Biochemist: The target is the Cro family transcriptional regulator of prophage Afe02, from Acidithiobacillus.

Its sequence is: MDISSYCQTHSQTLLARKLGVTPGLVSQWITGRTVITAERAAQIELSTNGAVTRAELRPDIFGPLDEIRDRGAT

The starting nanobody, numbered sequentially along the chain, is: QLQLVESGGGLVQPGGSLRLSCEASGFTFSIKFSGWYRQAPGKQRELVAFIFEGRRPAYADSVKGRFTISRDNAKNTVYLQMNSLRPEDTAIYYCATLVEDLGVGGKFYEYWGKGTPVTVSS

The predicted pose of the binder on its target:
Amino acid sequence: MDISSYCQTHSQTLLARKLGVTPGLVSQWITGRTVITAERAAQIELSTNGAVTRAELRPDIFGPLDEIRDRGAT
Amino acid sequence: QLQLVESGGGLVQPGGSLRLSCEASGFTFSIKFSGWYRQAPGKQRELVAFIFEGRRPAYADSVKGRFTISRDNAKNTVYLQMNSLRPEDTAIYYCATLVEDLGVGGKFYEYWGKGTPVTVSS
Repeated sequence: MDISSYCQTHSQTLLARKLGVTPGLVSQWITGRTVITAERAAQIELSTNGAVTRAELRPDIFGPLDEIRDRGAT
Repeated sequence: QLQLVESGGGLVQPGGSLRLSCEASGFTFSIKFSGWYRQAPGKQRELVAFIFEGRRPAYADSVKGRFTISRDNAKNTVYLQMNSLRPEDTAIYYCATLVEDLGVGGKFYEYWGKGTPVTVSS
């Protein structure tokens, strides 16, 4: 699910505390005012137990493999 | 090009231990993230543990206290020590590596291994 939907059913303040950030920064992520970094995307995935994935937050970084095969051969 | 090879999977009884290895080889840029994912039958792939460059390891709640991720930079190898294994840990385990391309814009690229199966069953 996206981070906005997650925060509608879960505590935004708790998520912010788990991540060591302010609730204001979480709000900026929800509204798109502040870019979610690659590290933060992974931390959000862990903190939400996979409800919000890093690929959903940053598909340009963590989306489907670039043109590399499933085996990781390059 | 980066190549990732996982090893160390297998069949183990509940309560047992396994150590997964992910060796990176080939020409690499700058490794920013090393992580372990798993995918059980009928489920989506989930992040289990990761190390981001310069940061302490992070773990999914389901594995905290039982799994340990570590990295040996001299060997370009990432490990996942799995202790106190449970049947619900049964999955194919994949290592993933995020590298920063030093080219235009410092773009990030993610590479995946082929996976190593882990079965926890009595």

Structural biologist: All structures and outcomes here are computed, with binding judged by scoring a predicted interface rather than by experiment.

Biochemist: What do F108L, Y109R and Y111N, all in the binder's CDR3, do?

Structural biologist: The mutant is about level by the score, so the starting design remains the incumbent. Binder Phe108 only grazes target Ile61, and neither tyrosine has a consistent partner, which may be why losing these rings matters little. The mutant cannot be placed reliably on the target, though, so its own contacts are unknown.

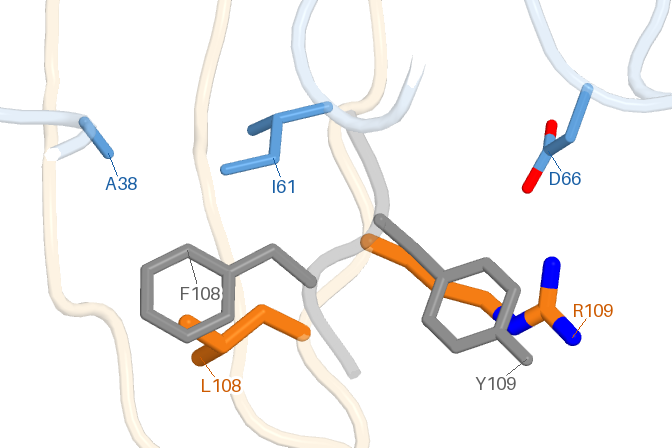
F108L and Y109R are laid onto the earlier pose near target Ala38, Ile61 and Asp66, with old side chains gray, new ones orange and target residues blue. Only one of the repeated predictions is pictured each time, with dashes for its possible hydrogen bonds; a bond that most other predictions lack is treated as absent in the text.

Biochemist: How about F33L in CDR1, F52L in CDR2 and F108Y?

Structural biologist: Together they are predicted to weaken binding. In the incumbent, Phe52 rests against Ala38 and Glu39 on a target helix, while Phe33 and Phe108 just brush target Ala42 and Ile61, respectively. Leucine may cover the helix less well than the broad ring at 52, but the mutant's pose is uncertain and no change is isolated.

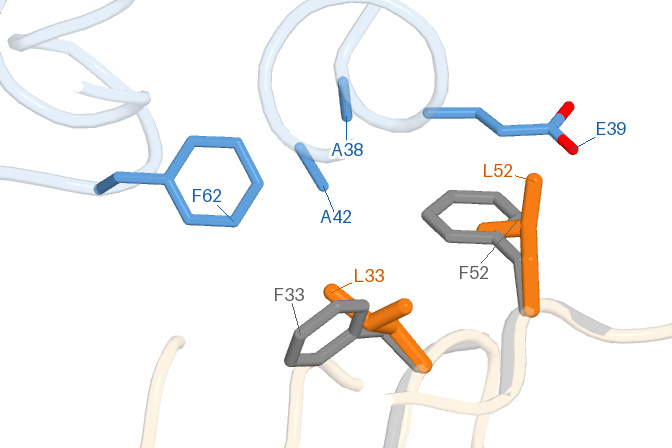
F52L and F33L are overlaid on the earlier pose beside target Ala38, Glu39, Ala42 and Phe62.

Biochemist: And F50T alone, in CDR2?

Structural biologist: The modelled interface deteriorates. Binder Phe50 lies across target Ala42, Gln43 and Leu46, a largely nonpolar helical patch. No dependable pose emerges with threonine, but a small, partly polar side chain probably cannot bury that surface.

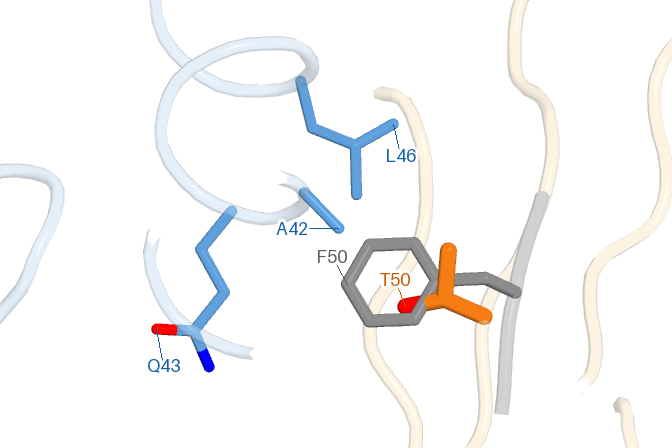
F50T is shown with target Ala42, Gln43 and Leu46.

Biochemist: What happens with V104R and E110D in CDR3?

Structural biologist: This mutant is superior by the score and becomes the incumbent. Binder position 104 has no lasting contact as either residue. Asp110 keeps the salt bridge that glutamate makes to target Arg54 but gives up packing against target Phe62. Elsewhere, binder Phe33 settles against Arg54, and framework Tyr37 gains packing and a hydrogen bond with target Glu45. The shorter acid may let these neighbours seat better, though the effects of the two changes cannot be separated.

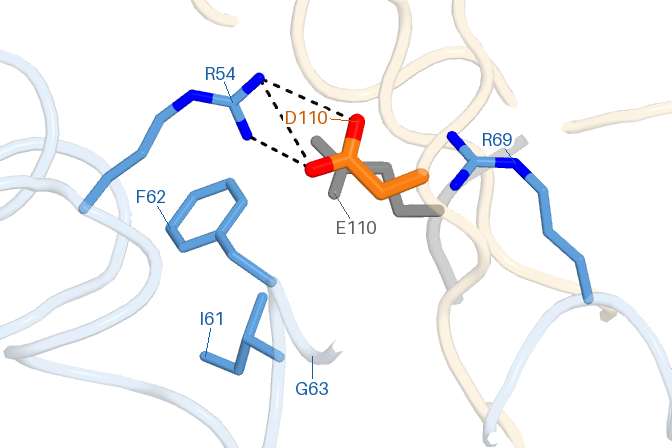
E110D appears among target Arg54, Ile61, Phe62, Gly63 and Arg69.

Biochemist: On that background, what about F33E, R55Y and Y109Q?

Structural biologist: They are predicted to weaken binding greatly, and the pose is unresolved. The binder gives up the Phe33 ring that leans on target Arg54, and also CDR2 Arg55, which lies along target Glu39 and forms a salt bridge with it. Tyrosine cannot supply that positive charge. Binder Tyr109 only skims target Arg71, so it seems the least likely cause.

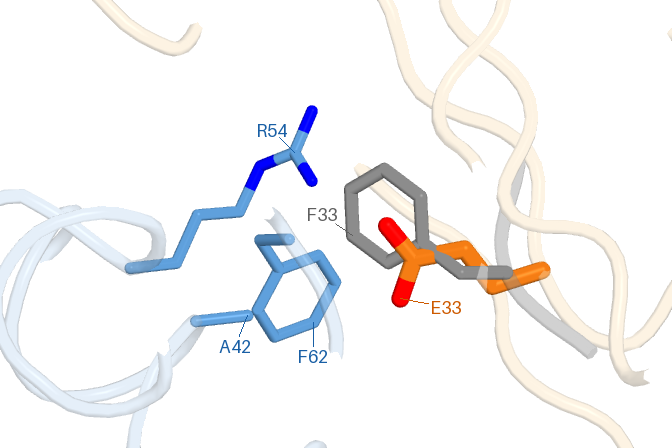
F33E is superimposed on the earlier pose with target Ala42, Arg54 and Phe62.

Biochemist: And F33E with R55G and D110Q?

Structural biologist: That mutant is far inferior by the score. Glycine and glutamine are neutral, so neither can preserve the incumbent's salt bridges, from Arg55 to target Glu39 and from Asp110 to target Arg54. Losing those pairings is a plausible cause, but without a trustworthy pose I cannot say what binder Glu33 does.

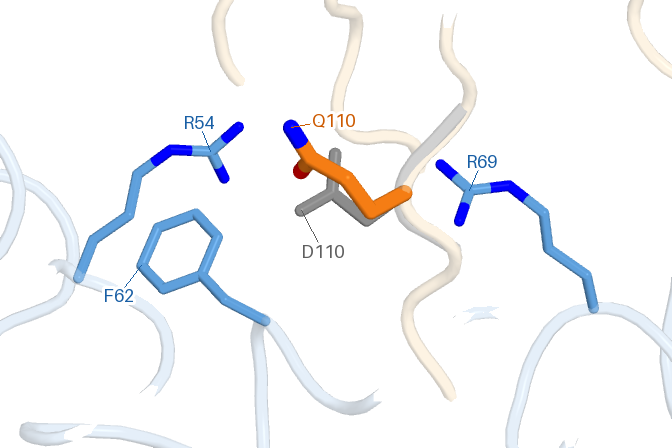
D110Q is laid onto the earlier pose near target Arg54, Phe62 and Arg69.

Biochemist: What comes of F52L, A58P and K107D?

Structural biologist: The modelled interface deteriorates sharply, with no clear placement of the binder. Phe52 again loses the ring that covers target Ala38 and Glu39. CDR2 Ala58 hardly meets target Leu46, and CDR3 Lys107 has no regular partner. Still, proline could distort the backbone, and the charge reversal could act at a distance, so any of the changes may contribute.

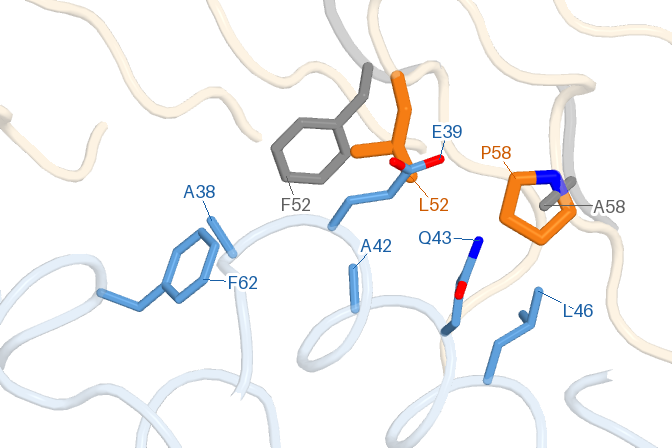
F52L and A58P are overlaid on the earlier pose with target Ala38, Glu39, Ala42, Gln43 and Leu46.

Biochemist: What does F33I do by itself?

Structural biologist: It is predicted to weaken binding severely. The flat ring of binder Phe33 lies against target Arg54, and aromatic faces suit arginine's planar, charged tip. Branched isoleucine offers neither such a face nor an opposite charge. The mutant's pose is unreliable, but I infer that hydrophobicity alone is not enough here.

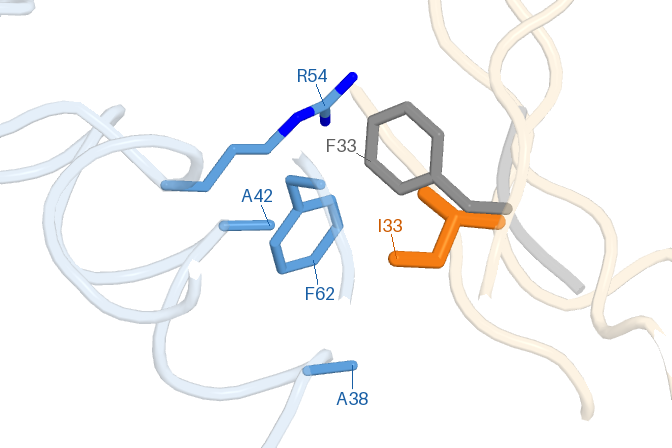
F33I is drawn beside target Ala38, Ala42, Arg54 and Phe62.

Biochemist: And A58N by itself?

Structural biologist: The modelled interface improves, and Asn58 is carried forward. Where alanine only grazes target Leu46, the longer, polar asparagine forms a hydrogen bond with target Gln43. Farther away, binder Asp110 now presses against target Phe62, and framework Trp112 against target Ile68. The gain belongs to this change, though it could come from the new bond or from the wider adjustment.

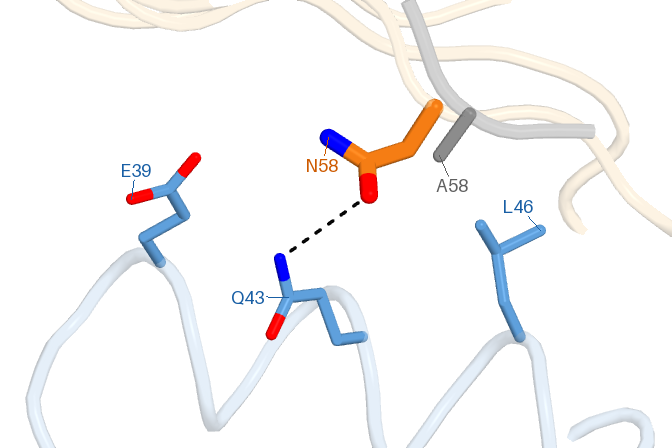
A58N is shown with target Glu39, Gln43 and Leu46.

Biochemist: How do L98Y and D110Y fare together?

Structural biologist: By the score they are far inferior, and no convincing pose results. In the incumbent's CDR3, Leu98 nestles against target Ile61 and Phe62. Asp110 forms salt bridges to target Arg54 and Arg71, touches Phe62 and hydrogen-bonds to the Gly63 backbone. Two tyrosines may crowd this area while also removing the negative charge.

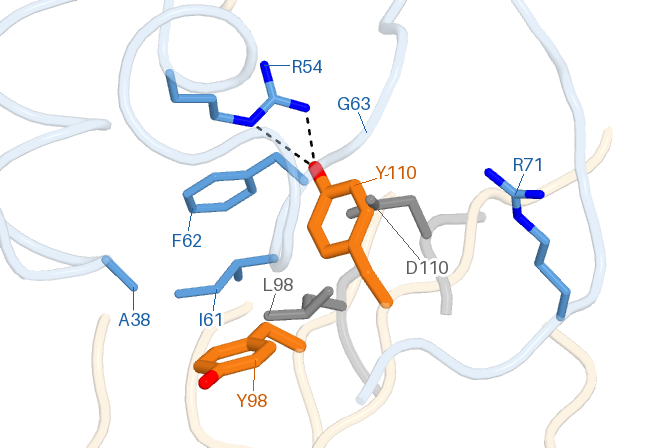
D110Y and L98Y appear with target Ala38, Arg54, Ile61, Phe62, Gly63 and Arg71.

Biochemist: What about S30R, F33E and D110Y?

Structural biologist: This combination is predicted to strengthen binding, and all three changes enter the incumbent. Binder position 30, in CDR1, has no steady partner before or after. Glu33 replaces ring packing on target Arg54 with a salt bridge. Tyr110 gives up aspartate's salt bridges and backbone bond, but hydrogen-bonds to Arg54 and lies against both it and target Phe62. Binder Asn58 loses its bond to target Gln43.

Biochemist: Why might F33E and D110Y behave differently in this company?

Structural biologist: The positions seem to trade jobs, so that target Arg54 still has an acid and a ring beside it. The earlier mutants carrying either change lack that pairing. They also alter binder Arg55 or Leu98, however, so this remains an inference.

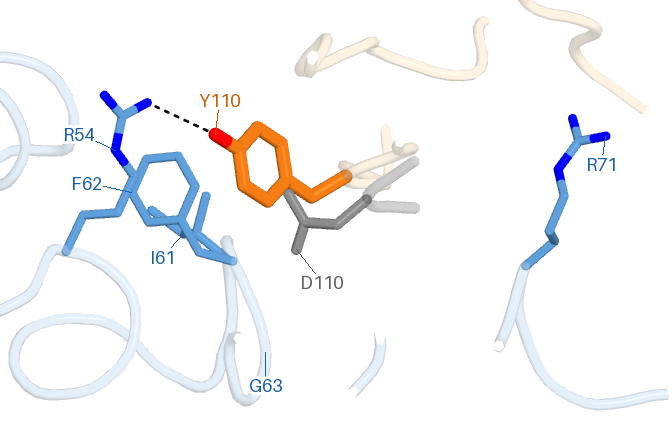
D110Y is drawn among target Arg54, Ile61, Phe62, Gly63 and Arg71.

Biochemist: What follows from R55S, F108Y and Y110E?

Structural biologist: The modelled interface deteriorates badly, leaving the pose in doubt. Serine cannot reproduce binder Arg55's salt bridge to target Glu39, and Glu110 removes the ring from target Arg54 and Phe62. Glutamate serves at 110 in the starting design, but may be redundant now that Glu33 supplies an acid. Binder Phe108 has only a glancing contact with target Ile61 to lose.

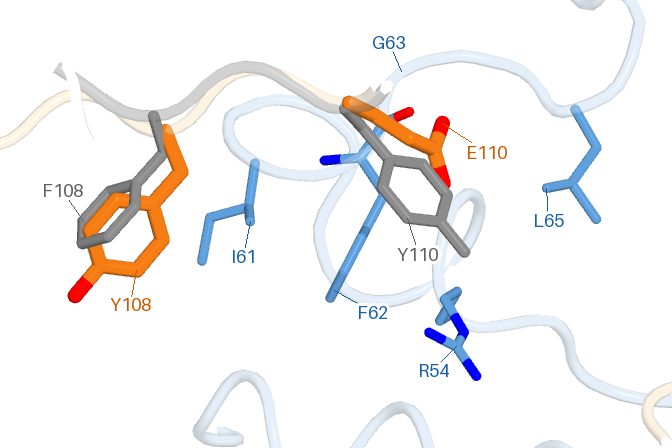
Y110E and F108Y are superimposed on the earlier pose near target Arg54, Ile61, Phe62, Gly63 and Leu65.

Biochemist: And F50Y with Y111N?

Structural biologist: Predicted binding is essentially unchanged, so the incumbent stays. Binder Tyr50 still covers target Ala42 and Leu46, and exchanges packing on Gln43 for a hydrogen bond to its backbone. Binder position 111 makes no persistent contact either way. Keeping the ring appears to preserve the fit, while the new bond may only repay the cost of taking a hydroxyl out of water.

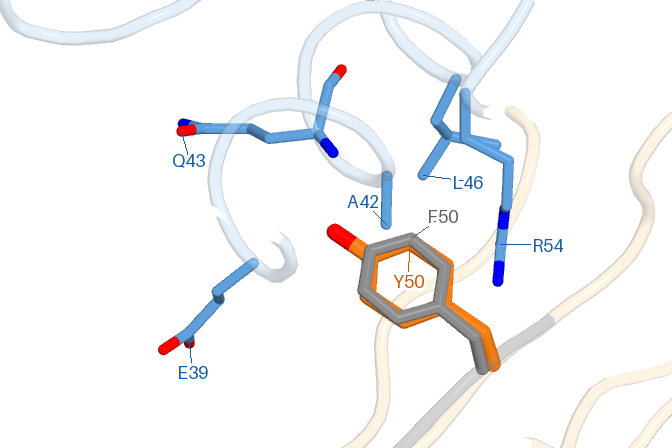
F50Y is shown with target Glu39, Ala42, Gln43, Leu46 and Arg54.

Biochemist: What does F50M give?

Structural biologist: It is inferior by the score. Methionine reaches the same target residues as phenylalanine, Ala42, Gln43 and Leu46, but binder Trp112 loses its packing against target Leu65. The local contacts do not explain the drop; perhaps a rigid ring positions the binder better than a flexible chain.

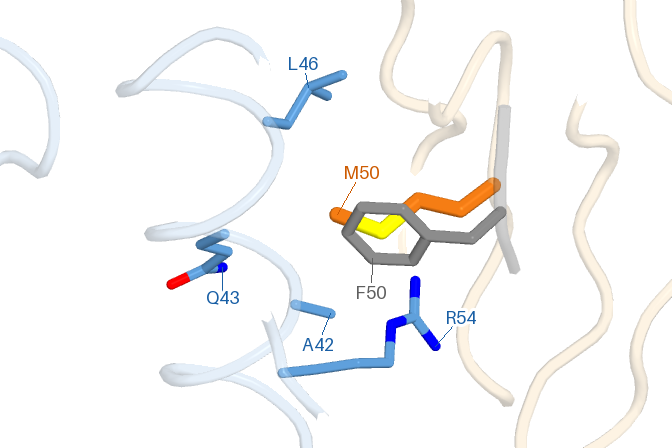
F50M appears beside target Ala42, Gln43, Leu46 and Arg54.

Biochemist: How about F50N and F52Q?

Structural biologist: The pair is predicted to weaken binding a great deal. The incumbent's rings cover adjoining stretches of target helix, Phe50 over Ala42, Gln43 and Leu46, and Phe52 over Ala38, Glu39 and Ala42. Polar amides are probably poor partners for those alanines and the leucine, although the mutant has no credible pose to inspect.

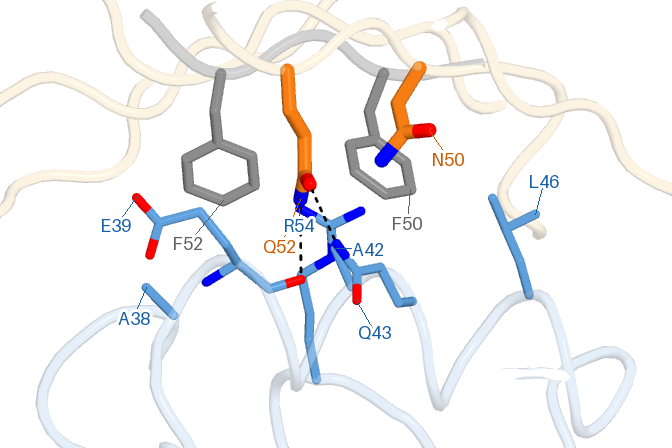
F52Q and F50N are drawn with target Ala38, Glu39, Ala42, Gln43, Leu46 and Arg54.

Biochemist: What happens with E33S and Y59D?

Structural biologist: The mutant is far inferior by the score, and its placement is uncertain. Short, neutral serine cannot keep binder Glu33's salt bridge to target Arg54, which is the likelier cause. CDR2 Tyr59 merely brushes target Leu46, though a charge near that nonpolar residue could also cost something.

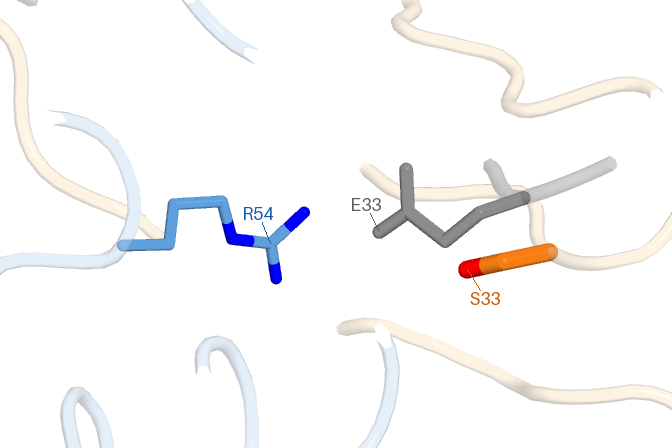
E33S is shown next to target Arg54.

Biochemist: And Y59T, Y110I and Y111H?

Structural biologist: Here the modelled interface deteriorates. Binder Ile110 still meets target Phe62 but loses tyrosine's packing and hydrogen bond with Arg54, which may explain the decline. Thr59 skims target Leu46 as tyrosine does, and position 111 stays unengaged. The pose shifts, bringing binder Tyr37 against target Arg54 and binder Ala60 against Leu46, apparently without making up the loss.

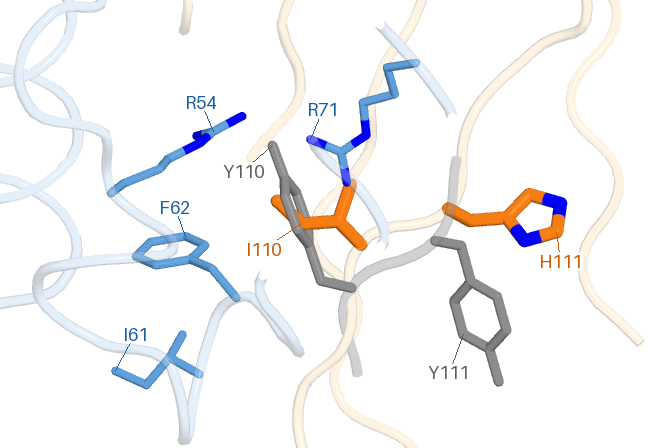
Y110I and Y111H appear with target Arg54, Ile61, Phe62 and Arg71.

Biochemist: What about F52R with Y110W?

Structural biologist: They are predicted to weaken binding. Binder Arg52 touches target Glu39 without forming a salt bridge, and loses phenylalanine's contacts with Ala38 and Ala42. Trp110 still lies against target Arg54 and Phe62 but lacks tyrosine's hydrogen bond, and binder Leu98 comes away from target Ile61. Either change could be responsible.

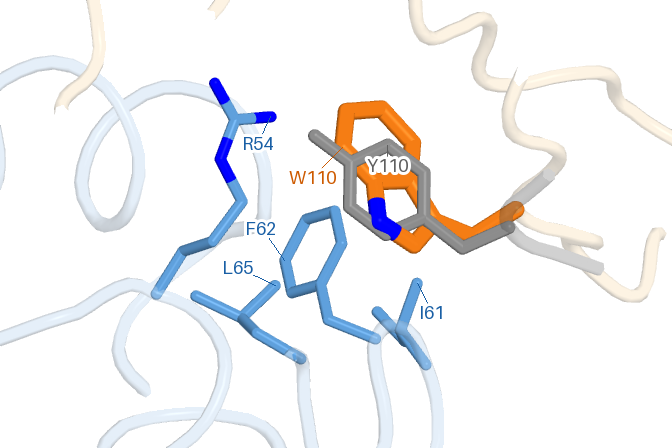
Y110W is drawn with target Arg54, Ile61, Phe62 and Leu65.

Biochemist: Which design is best overall?

Structural biologist: The incumbent, which differs from the start by S30R, F33E, A58N, V104R and E110Y. It is far superior to the starting design by the score, although its interface is predicted with only moderate confidence.

Its sequence is: QLQLVESGGGLVQPGGSLRLSCEASGFTFRIKESGWYRQAPGKQRELVAFIFEGRRPNYADSVKGRFTISRDNAKNTVYLQMNSLRPEDTAIYYCATLVEDLGRGGKFYYYWGKGTPVTVSS

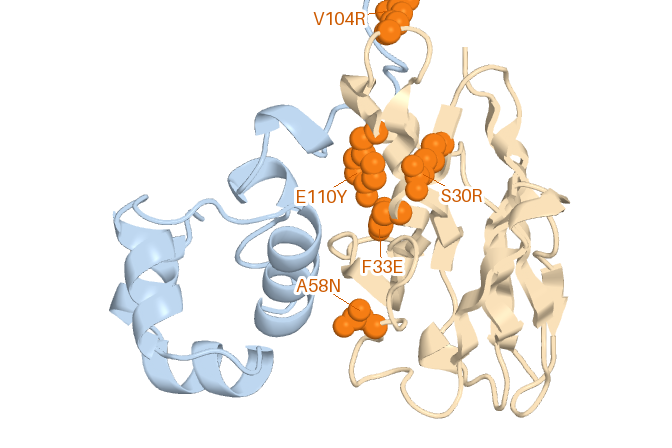
The final complex shows the target in pale blue and the binder in pale orange, with side chains that differ from the start as orange spheres.

Biochemist: So what does this target want from a binder?

Structural biologist: The predictions favor giving target Arg54 both an acid and an aromatic ring, best supplied here by binder Glu33 and Tyr110. They favor rings at binder positions 50 and 52 over the target helix from Ala38 to Leu46, with tyrosine apparently tolerated at 50. Alongside these, the binder keeps positively charged Arg55 for target Glu39, and nonpolar Leu98 for target Ile61 and Phe62.

The framework contributes too, though no mutant tests it. Binder Tyr37 hydrogen-bonds to target Glu45 and Arg54, Leu47 lies against target Glu45 and Leu46, and Arg45 and Trp112 hold the target loop at Leu65 and Ile68. Binder Asn58 helps when introduced, but its hydrogen bond does not persist, and Arg30 and Arg104 have no demonstrated role.

The predictions disfavor nonaromatic side chains at 50, isoleucine at 33, and combinations that take away either the acid or the ring beside target Arg54. Every mutant replacing binder Phe52, Arg55 or Leu98 is also inferior by the score, though always with other changes present, so keeping them is the cautious choice.